# Fitting a helical minibinder around a tyrosine of Immunity protein 22

A tyrosine sits on a strand of Immunity protein 22, from Chitinophagaceae, with a tryptophan in a nearby loop and aspartates and glutamates all around. Its ring offers a flat surface for packing, and its hydroxyl can give or accept a hydrogen bond. Here a 64-residue minibinder is modeled against that patch. All structures and changes in binding described below are computed, and none has been checked by experiment.

Target sequence: MENSVALWVGNFSDESALRSYVDLQYDDEGEATSPFAQDAGLEWYDEDLVEVMMIDPEDPLRRIGEATHAGSFVSRLQPLAAALTGRNACILLYDLEDEVDMRPGASVSFIGTFSYIKKEDSL

Starting binder: FDEEFIRRLKQIIEENKHKPPEIREQIKRTVYFMIYIEKHMGDTPLGKRLIQKLLARLRALARQ

Co-folded model of the target and the binder:
Amino acid sequence: MENSVALWVGNFSDESALRSYVDLQYDDEGEATSPFAQDAGLEWYDEDLVEVMMIDPEDPLRRIGEATHAGSFVSRLQPLAAALTGRNACILLYDLEDEVDMRPGASVSFIGTFSYIKKEDSL
Amino acid sequence: FDEEFIRRLKQIIEENKHKPPEIREQIKRTVYFMIYIEKHMGDTPLGKRLIQKLLARLRALARQ
């Protein structure tokens, strides 16, 4: 797959809490971390390739379908609807090359990695 | 990585300590991100591109 999107779902009190979970903190020693990076076993990710949103626990795919490239992958989430139900937040990470290694007790559940198509590539 | 460039970046935080707290925090985060990129990716095309983008952001913040 040339382009991929990784998806996690979870429960957060609001969008600020979700953003704080994924935002990387850099220090003056040249290290980077976030609670999300620790939970997912990631060393680093480009925050420009992260999309987070609060979603409706009763109809999660409606909101996820509004994501930047969702038109090319949201249909592949239909069979997974049961795994998404009851969750009020999602994290999309585009073009992740690293392997996801979820730690026990993570605040989010990893749903999977899906291919997507950028419209610019069709020109 | 370029130690003098990193030292200069840290100095920019001090030069802007008089600014509003939200601007100071954004400057600090931008500088620390640039230090990460320089140390881990500084000799790559991606790292060089990110540094130029972040330098532009840093200059815009410093003008505020």

The tyrosine is target Y26 and the tryptophan is target W44. The binder faces them with its second helix, while K10 on its first helix reaches target D28 and K53 on its third pairs with target D48. Each step makes a substitution in the reference, meaning the best design so far, and is compared with it. The starting binder is the first reference.

## Step 1: E4A

Binder E4, on the first helix, has no lasting contact with the target. Alanine shortens the side chain and removes its negative charge.

Predicted affinity is essentially unchanged, and the reference stays. A4 makes no steady contact either, and although binder K10 stops packing against target D28, that loss carries no evident cost.

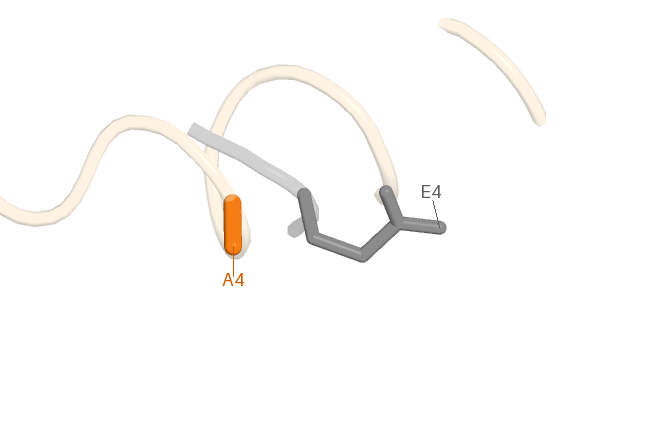
Binder E4A, with no target residue near enough to draw; close-ups show the old side chain in gray, the new one in orange and target residues in blue. In every panel, a dashed line is a polar contact in that particular model; a bond that most other predictions lack is treated as absent in the text.

## Step 2: Y36V

Binder Y36, on the second helix, lies against target Y26, E31, A32 and W44. Valine replaces its ring with a short, branched side chain.

Predicted affinity decreases, so Y36 stays. The variant cannot be placed reliably on the target, which leaves its contacts unknown. Valine is probably too small to span the surface that tyrosine covers.

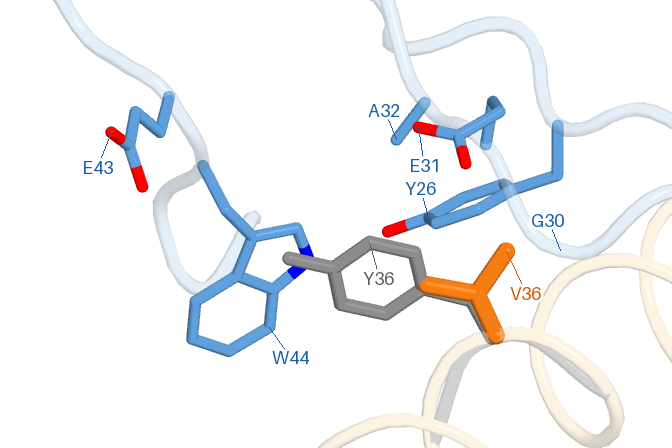
Binder Y36V, overlaid on the reference pose, with target Y26, G30, E31, A32, E43 and W44.

## Step 3: K39R

Further along the second helix, binder K39 rests against target E29 and donates a hydrogen bond to its backbone. Arginine keeps the positive charge but spreads it over a broader, flat group.

The substitution decreases predicted affinity and is dropped. No dependable arrangement of the complex emerges. Since the charge is the same, lysine's reach or compact tip may be what suits this backbone contact.

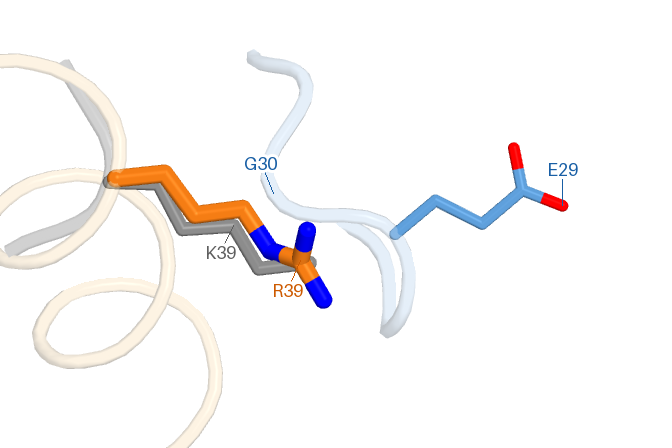
Binder K39R beside target E29 and G30.

## Step 4: Y36H

Histidine puts a smaller, more polar ring where binder Y36 meets target Y26, E31, A32 and W44.

Predicted affinity decreases, and the reference keeps its tyrosine. The variant's position on the target is uncertain. An aromatic ring alone appears insufficient, perhaps because the target's Y26 and W44 need a broader nonpolar face to pack against.

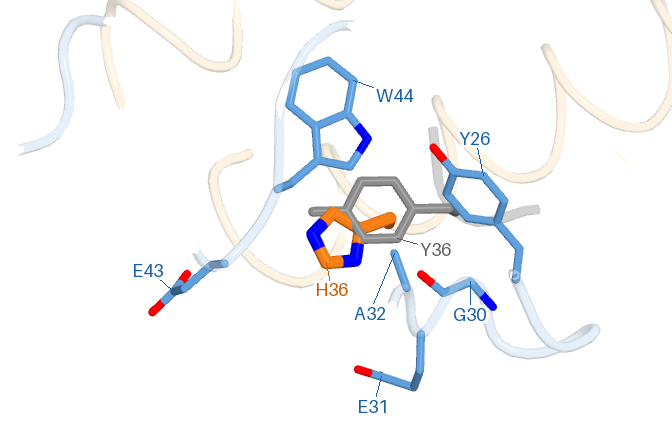
Binder Y36H among target Y26, G30, E31, A32, E43 and W44.

## Step 5: Y32L

One helical turn before Y36, binder Y32 lies along target Y26, D27 and D28. Leucine is hydrophobic but has neither the ring nor the hydroxyl.

The result is a decrease in predicted affinity, so Y32 is retained. The modeled complex is too uncertain to show what leucine touches, and the cause of the decrease remains open.

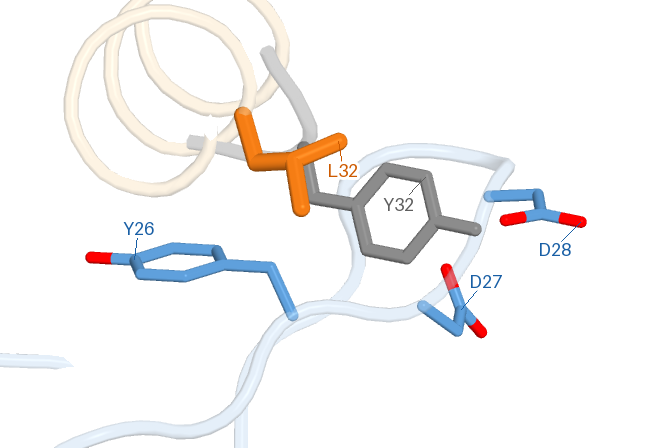
Binder Y32L next to target Y26, D27 and D28.

## Step 6: Y36L

Leucine, which reaches further than valine and generally suits a helix better, takes the place of binder Y36 against target Y26, E31, A32 and W44.

Again predicted affinity decreases, and the substitution is discarded. No trustworthy binding geometry is found. Hydrophobicity and a preference for helices apparently cannot stand in for tyrosine's long, flat shape.

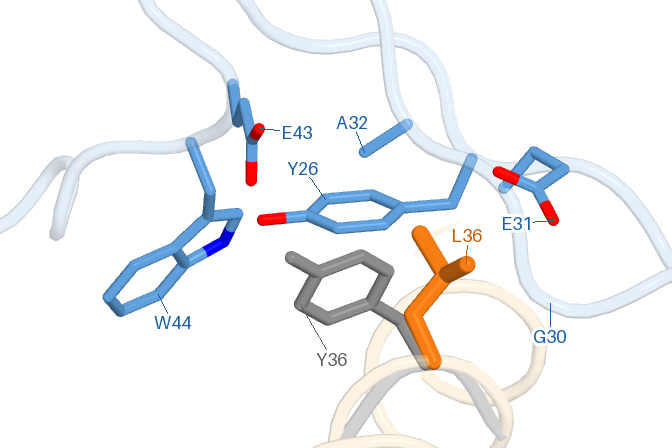
Binder Y36L, overlaid on the reference pose, with target Y26, G30, E31, A32, E43 and W44.

## Step 7: F33R

Binder F33, on the second helix, touches the rings of target Y26 and W44. Arginine trades its nonpolar ring for a long, flexible side chain with a positive tip.

Predicted affinity increases, and the F33R design becomes the reference. R33 still lies against target Y26, gives up W44 and forms a salt bridge with target E47. The likely advantage is that it serves both kinds of chemistry here, packing against an aromatic ring while pairing with an acid, which phenylalanine cannot do.

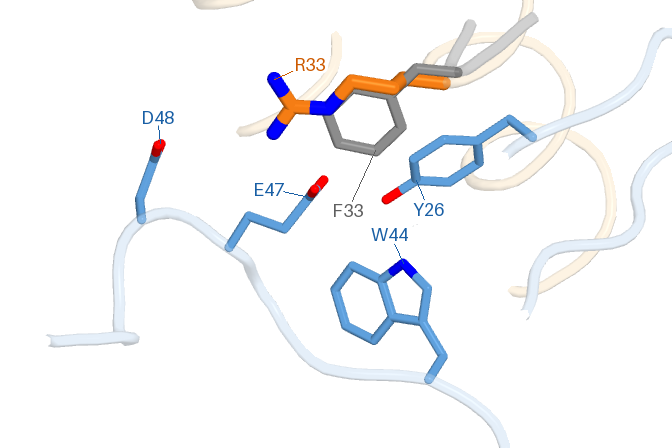
Binder F33R with target Y26, W44, E47 and D48.

## Step 8: P20S

Binder P20 sits in a loop and makes no persistent contact with the target. Serine frees the backbone from proline's ring and adds a hydroxyl.

There is no appreciable change in predicted affinity, and the reference keeps P20. S20 also stays clear of the interface, which probably explains the lack of effect.

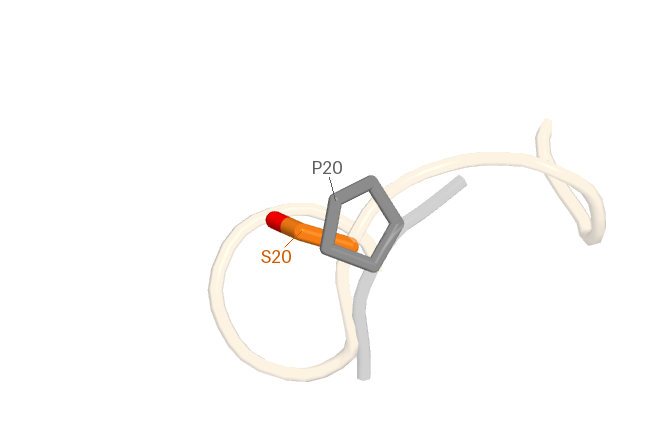
Binder P20S, with no target residue close enough to be shown.

## Step 9: Y36I

In the current reference, binder Y36 still contacts target Y26, E31, A32 and W44. Isoleucine offers a nonpolar side chain that branches close to the backbone.

Predicted affinity decreases sharply, and Y36 remains. The variant has no well-defined placement. With valine, histidine, leucine and isoleucine all falling short, the simplest inference is that this position needs a large aromatic surface. None of these substitutions separates the role of the ring from that of the hydroxyl.

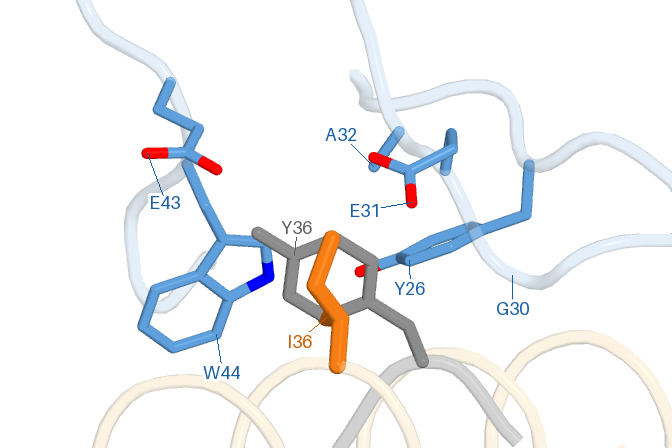
Binder Y36I among target Y26, G30, E31, A32, E43 and W44.

## Step 10: I35E

Binder I35, on the second helix, only grazes target D28 and G30. Glutamate turns this nonpolar position into a negatively charged one.

A large decrease in predicted affinity follows, so I35 is kept. The complex is too poorly defined to read new contacts. Glutamate may be repelled by target D28 and its acidic neighbors, or losing isoleucine may disturb the binder's own packing. Either way, a light contact does not guarantee that a position is free to change.

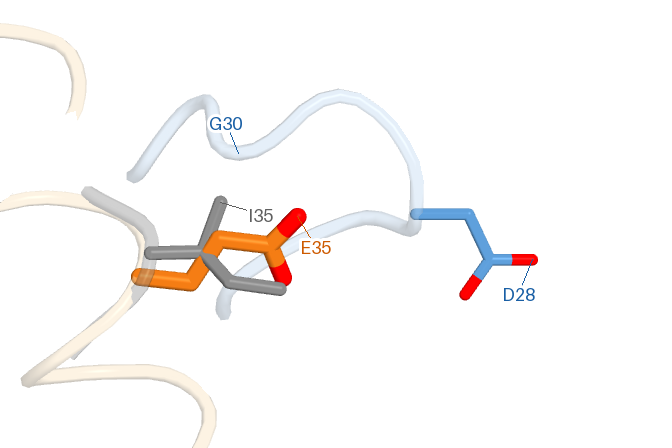
Binder I35E near target D28 and G30.

## Step 11: Y32K

Lysine brings a positive charge to the spot where binder Y32 meets target Y26 and the acidic D27 and D28.

Predicted affinity decreases steeply, leaving the reference as it is. No reliable pose is available to show whether lysine reaches either aspartate. Placing an opposite charge near target acids is evidently not enough here.

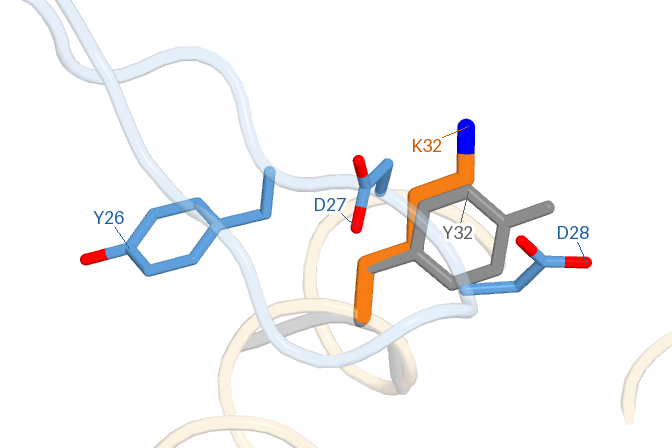
Binder Y32K, overlaid on the reference pose, with target Y26, D27 and D28.

## Step 12: R29H

Binder R29, on the second helix, hydrogen-bonds to the backbone of target L24, leans on Y26 and forms a salt bridge with E47. Histidine is shorter, aromatic and mostly neutral.

This substitution increases predicted affinity, and the reference now carries R29H+F33R. H29 keeps the packing with target Y26 and hydrogen-bonds to E47. Binder R33 now also packs against target E47 and gains salt bridges with D46 and D48. Meanwhile, binder K10 and H40 lose their hydrogen bonds to the backbone of target D28 and G30, respectively.

One reading is that arginines a turn apart crowd each other around target E47, and that a compact histidine lets binder R33 settle into the acidic loop.

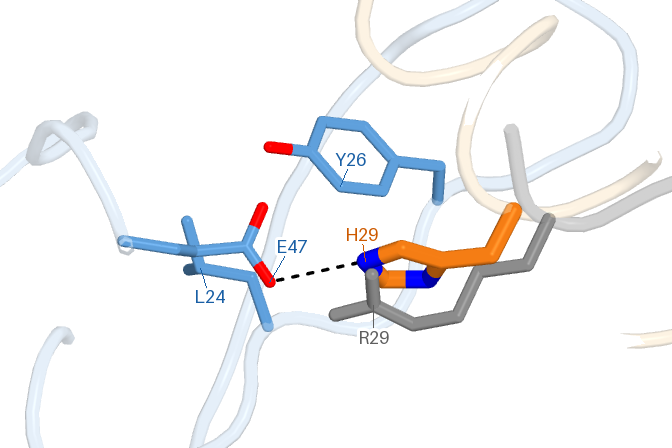
Binder R29H with target L24, Y26 and E47.

## Step 13: Y32P

Binder Y32 now rests against target Y26 and D28. Proline removes the aromatic ring as well as the backbone NH, and it often strains a helix.

Predicted affinity holds about level, and the reference retains Y32. P32 touches only target Y26. Elsewhere, binder K10 and K39 gain salt bridges with target E29 and binder I35 packs against target G30, while binder Y36 loses target E31 and A32.

These shifts may offset one another. Tyrosine is thus not indispensable at this position, but the contacts do not explain why proline is tolerated when leucine and lysine, tried in earlier references, are not.

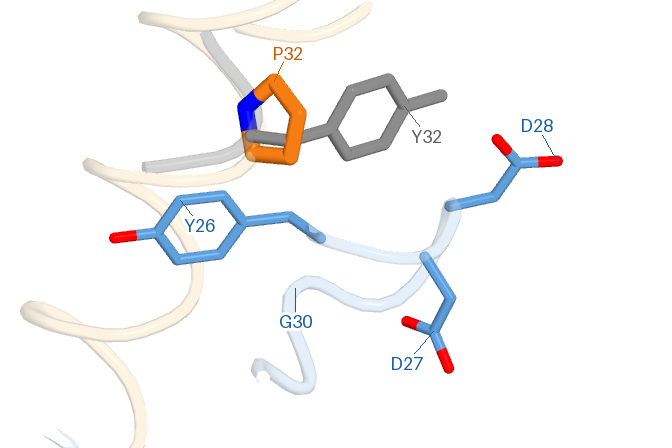
Binder Y32P beside target Y26, D27, D28 and G30.

## Step 14: R33N

Binder R33 packs against target Y26 and E47 and forms salt bridges with D46, E47 and D48. Asparagine replaces it with a short, neutral amide.

Predicted affinity increases, making this design the reference, with H29 and N33 carried forward. N33 gives up the contacts with the acidic loop, but it both touches target Y26 and hydrogen-bonds to it. Binder K39 gains a salt bridge with target E29, and binder Y36 loses contact with target E31 and A32.

Exposed salt bridges often contribute less than they seem to, because the charges must shed water and long side chains must lose mobility. A short side chain bonded directly to target Y26 may be the better bargain.

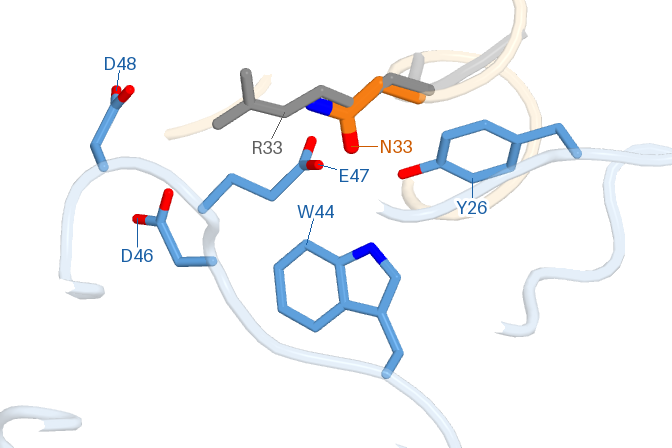
Binder R33N with target Y26, W44, D46, E47 and D48.

## Step 15: H29Y

Binder H29 sits against target Y26 and hydrogen-bonds to E47. Tyrosine can make the same kinds of contact, with a larger ring and a longer reach.

Predicted affinity decreases markedly, so H29 stays. Yet Y29 keeps those interactions and adds packing against target E47, and binder Y36 regains target A32. The contacts do not account for the decrease, though the longer ring might reach target E47 only with some strain.

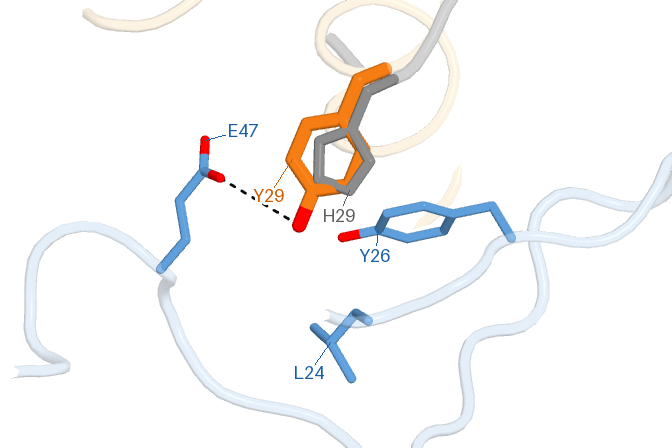
Binder H29Y with target L24, Y26 and E47.

## Step 16: N33H

Binder N33 both packs against target Y26 and hydrogen-bonds to it. Histidine carries similar hydrogen-bonding ability on a bulkier ring.

The outcome is a large decrease in predicted affinity, and N33 is retained. H33 makes the same contacts with target Y26, but its surroundings rearrange. Binder H29 trades its hydrogen bond to target E47 for one to the backbone of L24, binder Y36 leaves target G30, and binder K39 loses its salt bridge with target E29. Binder K10 regains the backbone of target D28 and binder Y32 regains target D27, apparently without making up the difference. The ring may nudge the whole helix into a less favorable position.

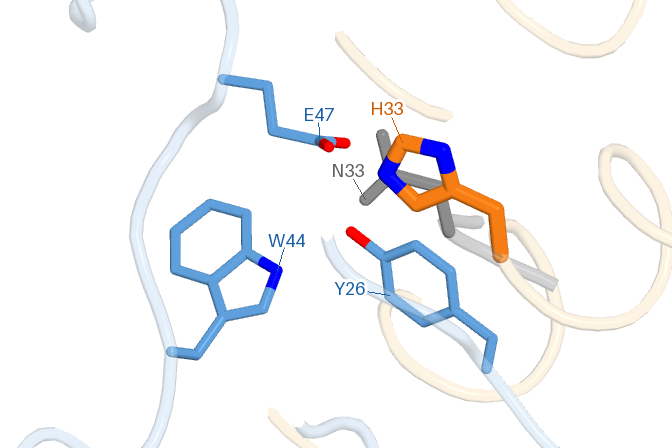
Binder N33H with target Y26, W44 and E47.

## The resulting design: R29H+F33N

The best design overall is the reference from step 14, which differs from the start by R29H+F33N. Its predicted affinity is far higher than that of the starting binder, and its interface is modeled with confidence.

Final binder: FDEEFIRRLKQIIEENKHKPPEIREQIKHTVYNMIYIEKHMGDTPLGKRLIQKLLARLRALARQ

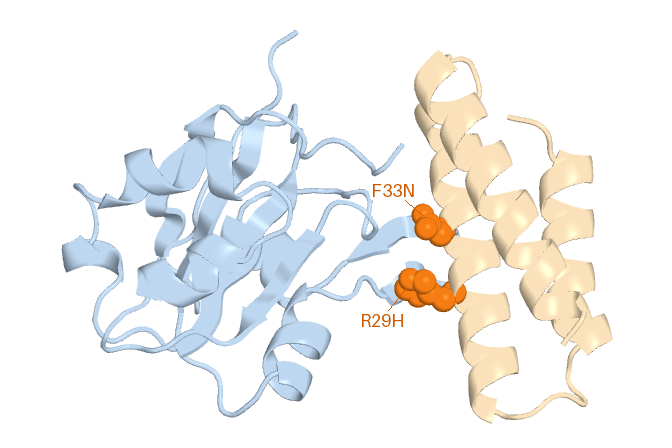
The whole final complex, with the target in pale blue, the binder in pale orange and the side chains changed by R29H+F33N as orange spheres.

## What this target wants from a binder

The predictions favor a helix that surrounds target Y26 with binder positions 29, 32, 33 and 36. Compact polar side chains do best at 29 and 33: histidine at 29, hydrogen-bonded to target E47, and asparagine at 33, hydrogen-bonded to target Y26. Position 36 favors tyrosine, which spans target Y26 and W44, with binder I37 also lying against W44. Tyrosine suits position 32 as well, although proline is tolerated in the one background where it is tried.

Around this center, the favored design meets the target's acids with basic and polar side chains. Binder K39 engages both the backbone and the charge of target E29, and binder H40 hydrogen-bonds to target E31. On the third helix, binder K53 pairs with target D46 and D48, and binder R57 with target D48. The roles of binder I37, H40, K53 and R57 rest on modeled contacts alone, since no step changes them.

The predictions argue against aliphatic residues or histidine at binder position 36, leucine or lysine at 32, and glutamate at 35. They also disfavor the seemingly mild moves to arginine at 39, tyrosine at 29 and histidine at 33. Acidic as this site is, the fit around target Y26 appears to matter more for predicted affinity than added positive charge or extra contacts.